# Mutations at the interface between a minibinder and a corrinoid adenosyltransferase

A phenylalanine in a loop of the target, a corrinoid adenosyltransferase from unclassified Elusimicrobiota, marked the site studied here. The starting design was a helical minibinder of 67 residues. All structures and binding effects described were predicted, and none was measured.

Target sequence: MKSYTRGGDRGETGLFGGTRVPKDHPLVSACGTLDELNSALGAARAALAADASLKAVDEALARVQAECFALGAVLAAPGDKPAELPADATKRLESEIDAWDAGLPALKTFILPGGSQAGSALHLARAVSRRAEREAVGLAARQAVPEGVVAYLNRLSSWLFAAARWVNLKQGRPEPPWKGPMPGD

Starting design: MEPESLRELQRALEELFRRIAAALDRGEEPDPDDVEEFEAVLDALEENYPGAFDFFDQARQLLRRIQ

In silico complex, binder last:
């Protein structure tokens, strides 16, 4: 079997059911952003790998990666064979946010994303999750999108923010504070 | 929304963030008018400039401290 095909060389791809669409079709874009998000989560996990104190964060990230894969399957599923997220997926994110927030120092002002390598990777994943959410919302204007998909992605950005701050705290590299706009700008 | 309106909303949100966070750091209840305005400004930013507002997740974290 060849390691490549030429079916996409003209800027088209297939959907479930065999319909050919442009590669920038909203569903194709949303699924591509979920793949990018999952890759960003993998990069964050690689950056955490040597830090045993963050094993629980790594395990939570592995679960979120599986849930992001499931999101892609849910969006791509034919209507007669729906795929589903685990019923408690969004609630589990909420519980983990609450646990991290309880242990995080209070912010006094906005911060810039950054910190350790792992914390910075989590902030990048957070930004990608926000783009995935926008694409899922836009897709919902064109086709049925299960309500849980948007809710999960909305919560996931908060989850990744809290996780990034937690990782940065544990690694001694807090995000720098936002100093505000230049005067007169 | 005009570009200056985006800047104005962001500046308002930053100032309200600082006031609310300062009250919480003192162990006080934030001024309910400040909280109401913060929520309204955040809603306006998300409605009119979805994805253009960099500080959304941080704003939501502050609101969770109040709840």
């Amino acid at each position: 079997m060849k390691s490549y095909t030429r079916g996409g060389d003209r800027g088209e791809t297939g959907l479930f059911g065999g319909t050919r669409v442009p590669k920038d079709h909203p569903l194709v874009s949303a699924c591509g952003t979920l793949d990018e998000l999952n890759s960003a989560l993998g990069a964050a996990r690689a950056a955490l790998a040597a830090d045993a104190s963050l094993k629980a964060v790594d395990e939570a990230l592995a679960r979120v990666q599986a849930e992001c894969f499931a999101l892609g399957a849910v969006l791509a599923a034919p209507g007669d064979k729906p795929a589903e997220l685990p019923a408690d997926a969004t609630k589990r994110l909420e519980s983990e946010i609450d646990a991290w927030d309880a242990g995080l120092p209070a912010l006094k002002t906005f911060i810039l994303p950054g910190g350790s390598q792992a914390g910075s990777a989590l902030h990048l994943a957070r930004a990608v999750s926000r783009r995935a959410e926008r694409e899922a919302v836009g897709l919902a204007a064109r086709q049925a999108v299960p309500e849980g998909v948007v809710a999960y992605l909305n919560r996931l950005s908060s989850w990744l923010f809290a996780a990034a701050r937690w990782v940065n705290l544990k690694q001694g590299r807090p995000e720098p504070p936002w100093k505000g706009p230049m005067p007169g700008d | 929304m005009e570009p200056e309106s985006l800047r104005e909303l962001q500046r308002a949100l930053e100032e309200l963030f600082r006031r609310i966070a300062a009250a919480l750091d003192r162990g006080e209840e934030p001024d309910p008018d400040d909280v109401e305005e913060f929520e309204a400004v955040l809603d306006a930013l998300e409605e009119n400039y979805p994805g253009a507002f960099d500080f959304f997740d941080q704003a939501r974290q502050l609101l969770r401290r109040i709840q």

The binder's first helix lay against the target's loop from Leu107 to Phe110, and binder Phe55 touched both Phe110 and Trp178. The third helix reached the target's helices, where binder Asp57 paired with Arg126 and binder Arg64 with Asp101. Throughout, residues numbered 97 or higher belong to the target and the others to the binder. Each candidate was made from, and compared with, the best design up to that point, called the working design.

## Phe17Tyr/Ala21Pro

Phe17Tyr/Ala21Pro ranked lower than the starting design, and no reliable complex was predicted. In the first helix, Phe17 had rested on target residues Leu107 to Phe110, and Ala21 on Lys108. An added hydroxyl may have fitted poorly, or proline may have distorted the helix.

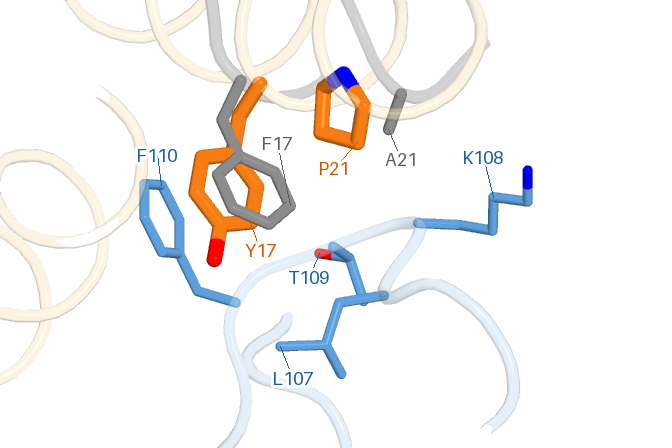
Phe17Tyr/Ala21Pro beside target Leu107, Lys108, Thr109 and Phe110, with old side chains in gray, new ones in orange and target residues in blue. In every panel, a dashed line is a polar contact in that particular model; the description keeps to bonds found in a majority of the models.

## Arg11Lys

The predicted effect of Arg11Lys was essentially neutral. Arg11, in the first helix, had only grazed target Asp185, and lysine kept the charge without any lasting contact. The starting design was retained.

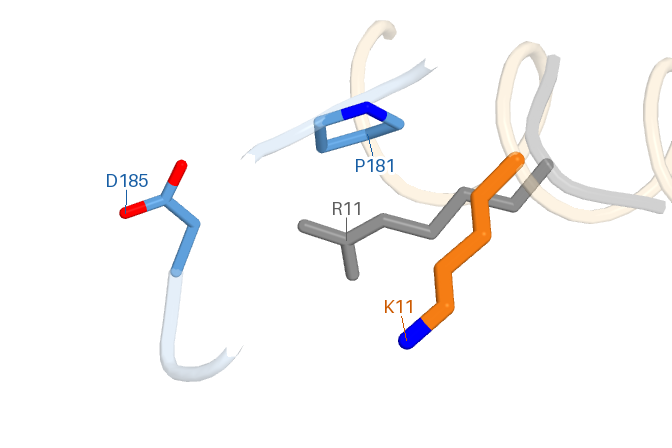
Arg11Lys near target Pro181 and Asp185.

## Gln10Lys/Arg65Lys

Gln10Lys/Arg65Lys ranked higher and became the working design. Lys10 lay against target Met182, whereas Gln10 had lacked a stable partner. In the third helix, Arg65 had only brushed Ala106 and Leu107, but Lys65 rested on Ala106 and hydrogen-bonded to the backbone of Asp101 and Leu104, whose carbonyls suit an ammonium group. Elsewhere, binder Asp25 gained a salt bridge to Lys108, while Arg18 lost its hydrogen bond to Thr109. Neither mutation could be credited alone.

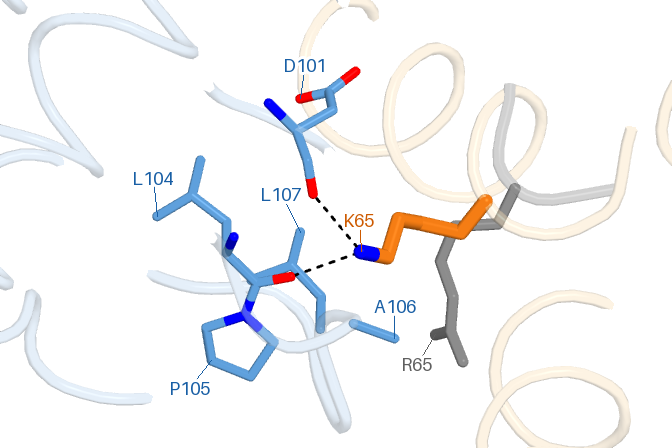
Arg65Lys with target Asp101, Leu104, Pro105, Ala106 and Leu107.

## Glu14Lys

With Glu14Lys, the modelled interaction became weaker. Glu14, in the first helix, had touched target Phe110 and Met182 and hydrogen-bonded to the Met182 backbone. Lysine still touched Met182 but bonded to the Gly180 backbone and left Phe110. Binder Phe56 and Asp57 also lost contacts, suggesting that the charge reversal unsettled the wider interface.

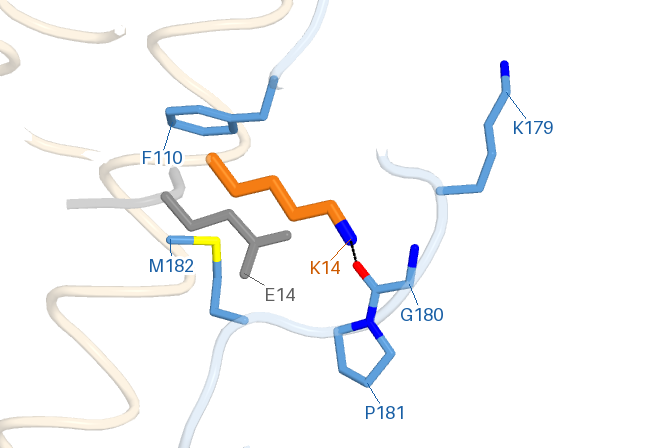
Glu14Lys with target Phe110, Gly180, Pro181 and Met182.

## Lys10Met

Lys10Met was computed to be unfavorable. Methionine gave up the lysine's contact with target Met182 and only skimmed Trp178, and binder Phe53 and Phe55 left Met182 as well. Greater hydrophobicity apparently did not help to hold the target's C-terminal stretch.

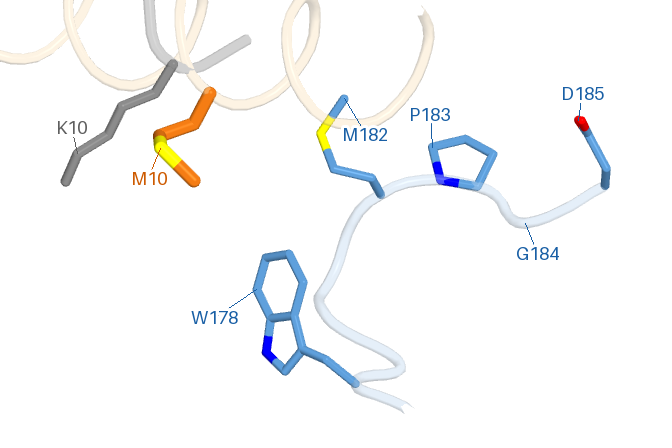
Lys10Met near target Trp178 and Met182 to Asp185.

## Leu24Phe/Lys65Gly

Leu24Phe/Lys65Gly ranked far worse and yielded no dependable pose. Leu24, in the first helix, had scarcely reached target Ala106. Glycine removed the side chain with which Lys65 bonded to the target backbone, a plausible cause, although the bulkier Phe24 may have contributed.

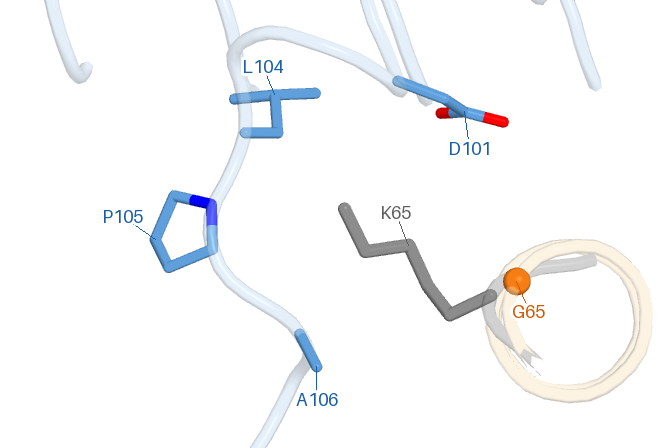
Lys65Gly, with the variant laid onto the earlier design's pose, beside target Asp101, Leu104, Pro105 and Ala106.

## Asp25Trp/Phe53Gly

The predicted effect of Asp25Trp/Phe53Gly was strongly negative, and the binder could not be placed with confidence. Tryptophan could not replace the salt bridge from Asp25 to target Lys108, and glycine removed the loop side chain that had touched Met182. Either loss could have mattered.

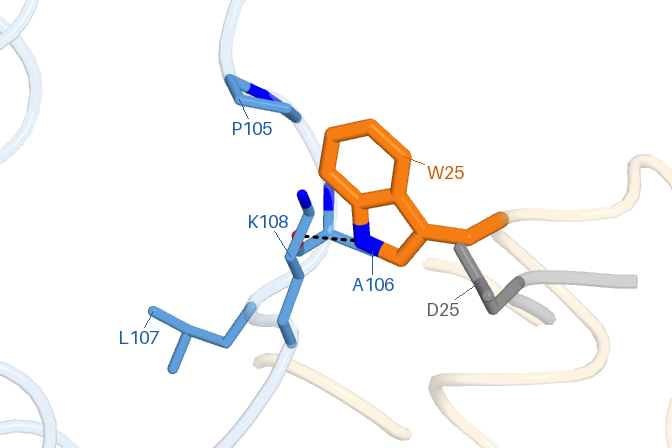
Asp25Trp near target Pro105, Ala106, Leu107 and Lys108.

## Phe56Leu/Gln58Met

Phe56Leu/Gln58Met, both in the third helix, ranked lower. Leucine hardly reached target Arg130, against which the Phe56 ring had lain. Met58 kept the glutamine's contacts with Phe110, Ile111 and Phe161 and added Leu107, but lost the hydrogen bond to the Ile111 backbone. The added nonpolar contact seemingly did not offset these losses.

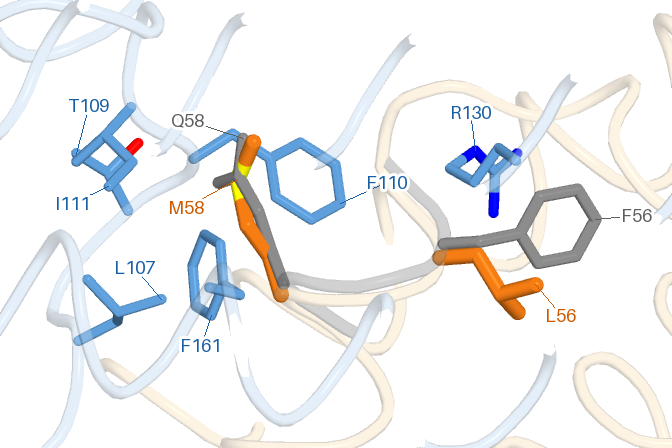
Phe56Leu/Gln58Met with target Leu107, Phe110, Ile111, Arg130 and Phe161.

## Gln58Phe/Arg64Tyr

Gln58Phe/Arg64Tyr was computed to be highly unfavorable, with no trustworthy pose. Aromatic rings replaced both the amide that bonded to the target's Ile111 backbone and the charge that paired with Asp101. Lost polar interactions, crowding or both may have been responsible.

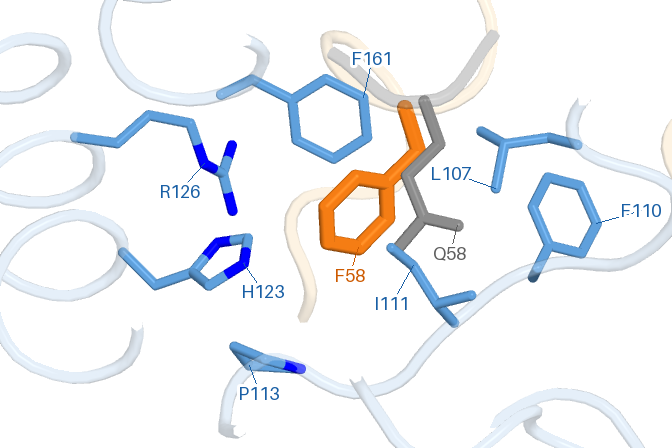
Gln58Phe with target Leu107, Phe110, Ile111, Arg126 and Phe161.

## Arg64Thr

Arg64Thr weakened the modelled interaction. Arginine had lain along target Ile97 while forming a salt bridge with Asp101, whereas the short, neutral threonine only grazed Asp101. This position therefore appeared to need reach, positive charge or both.

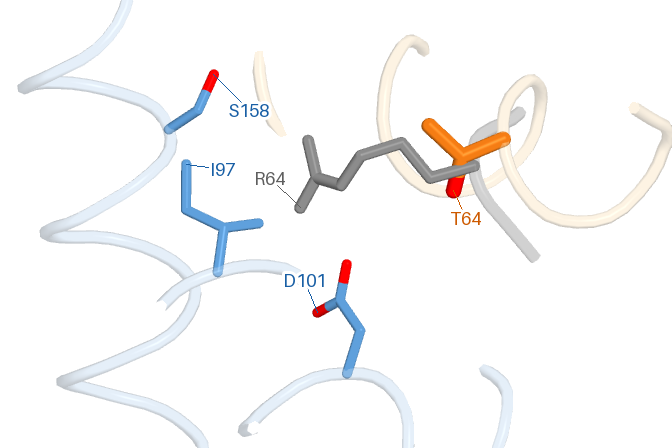
Arg64Thr with target Ile97, Asp101 and Ser158.

## Glu2Asp/Asp54Gly

Glu2Asp/Asp54Gly ranked about level with the working design and was not adopted. Neither loop position had more than marginal contact before or after. The nearby binder backbone gained hydrogen bonds to target Arg130 and Arg134, but Phe53 left Met182 and Phe55 left Trp178, so gains and losses may have cancelled.

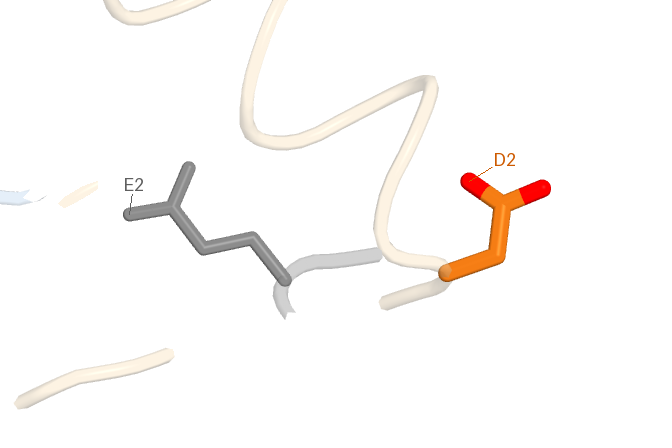
Glu2Asp, with the old binder laid onto the new pose and no target residue close enough to be drawn.

## Asp25Phe

Asp25Phe ranked worse. Phenylalanine still lay against target Lys108 but could not form the aspartate's salt bridge. With no other contact changes noted, this pointed to the value of the charge pair itself.

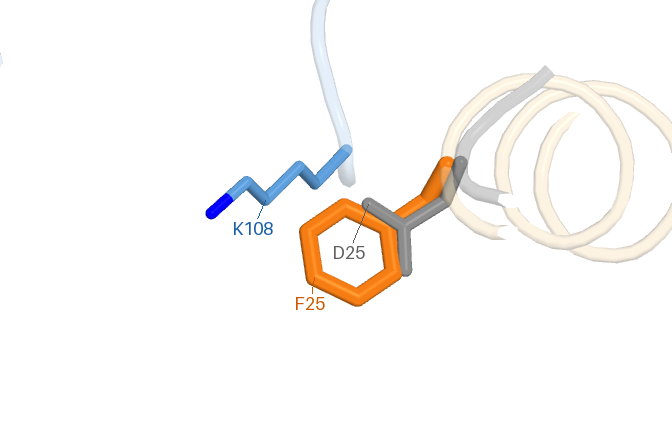
Asp25Phe beside target Lys108.

## Gln58Asn

The predicted effect of Gln58Asn was positive, and this candidate became the working design. Shorter by one methylene, asparagine preserved the hydrogen bond to the target's Ile111 backbone and the contacts with Phe110 and Phe161, while trading packing on Ile111 for Leu107. Binder Phe53 now reached Phe110, and Phe55 reached Leu112. The smaller amide may have let the surrounding hydrophobic groups settle more closely.

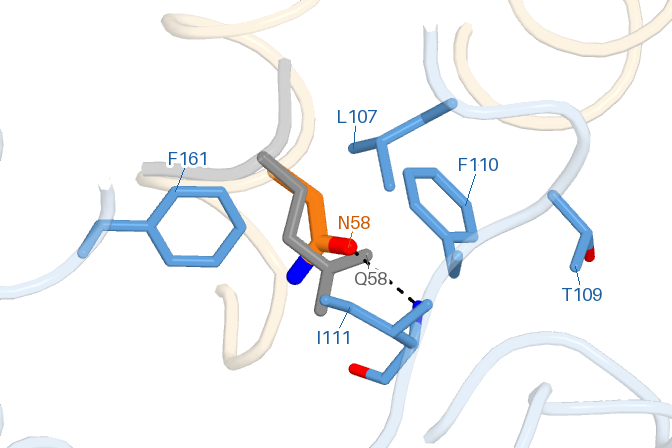
Gln58Asn with target Leu107, Thr109, Phe110, Ile111 and Phe161.

## Glu14Gln/Phe55Gln

Glu14Gln/Phe55Gln ranked much lower, and no credible complex emerged. Glu14 had touched target Phe110 and Met182, while Phe55, in the loop before the third helix, had lain against Phe110, Leu112 and Trp178. Glutamine probably suited that hydrophobic cluster poorly, though the lost charge at position 14 could also have counted.

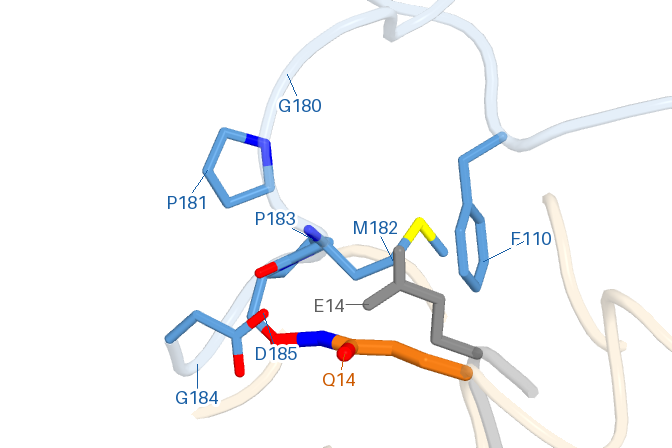
Glu14Gln near target Phe110 and Gly180 to Asp185.

## Leu13Ile/Phe55Gln

With Leu13Ile/Phe55Gln, the modelled interaction became much weaker. Position 13, in the first helix, had no persistent target contact with either side chain. Gln55 retained Phe110 but lost Leu112 and Trp178, although binder Glu14 now touched the latter. The missing aromatic ring was again the likelier cause.

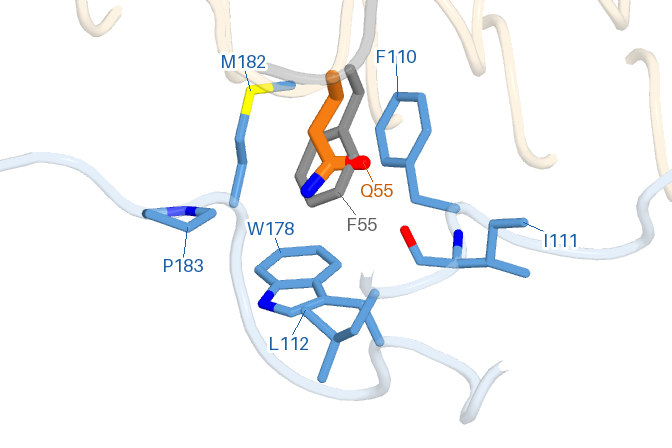
Phe55Gln with target Phe110, Ile111, Leu112 and Trp178.

## Leu13Ile/Gln61Ala

Leu13Ile/Gln61Ala was computed to be favorable and was kept, which reinforced the suspicion that Phe55Gln had caused the preceding decline. Ile13 again stayed off the target, and Glu14 again gained Trp178. In the third helix, Gln61 had touched Leu107 and Phe161, and alanine kept only Phe161. A small, helix-favoring residue may have fitted better, but the contacts did not clearly explain the gain, and neither mutation was tested alone.

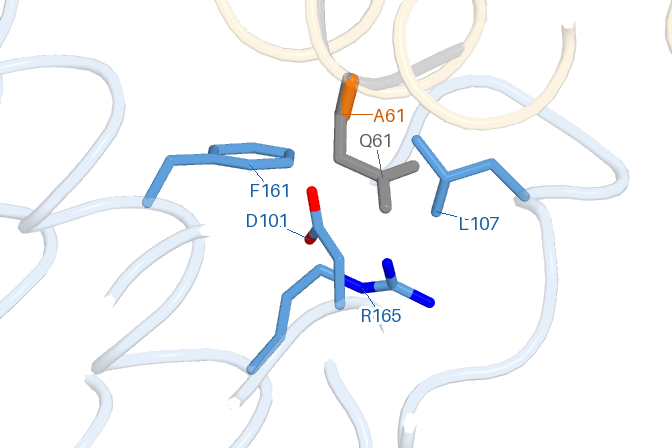
Gln61Ala with target Asp101, Leu107, Phe161 and Arg165.

## The resulting design

The best design carried Gln10Lys/Leu13Ile/Gln58Asn/Gln61Ala/Arg65Lys. It ranked far higher than the starting design, and its interface was predicted with confidence.

Final design: MEPESLRELKRAIEELFRRIAAALDRGEEPDPDDVEEFEAVLDALEENYPGAFDFFDNARALLRKIQ

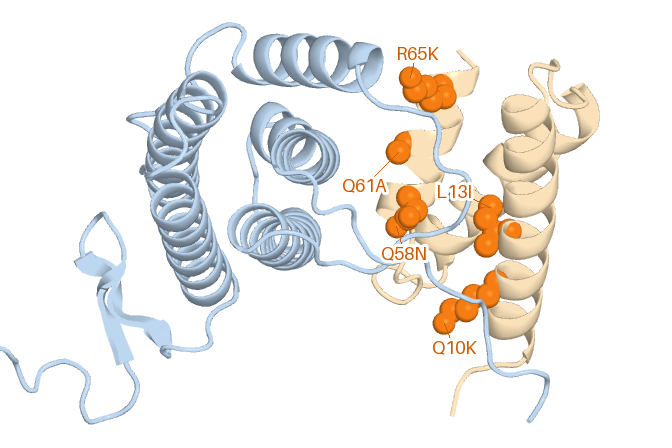
The whole final complex, with the target in pale blue, the binder in pale orange and side chains that differ from the start as orange spheres.

## What the predictions favored

The predictions favored a hydrophobic center around target Phe110, covered by binder Phe17, Phe53 and Phe55, with the last extending to Leu112 and Trp178. Beside target Phe161, they favored a short amide at position 58 that could bond to the Ile111 backbone, and accommodated alanine at 61.

Around this center, they favored complementary charges: aspartate at 25 for target Lys108 and arginine at 64 for Asp101. Lysine at 65 engaged the target backbone, while glutamate at 14 outranked lysine and lysine at 10 outranked methionine. The final model also paired binder Asp57 with Arg126 and Glu46 with Arg130, and hydrogen-bonded Arg60 to Asn154, Ser157 and Ser158, but these positions were never varied.

The predictions argued against replacing salt-bridging residues with neutral ones and against glutamine at 55. Methionine or phenylalanine at 58, proline at 21, leucine at 56 and glycine at 53 or 65 also appeared only in lower-ranked candidates, although each came with a second mutation and so remained a less certain warning.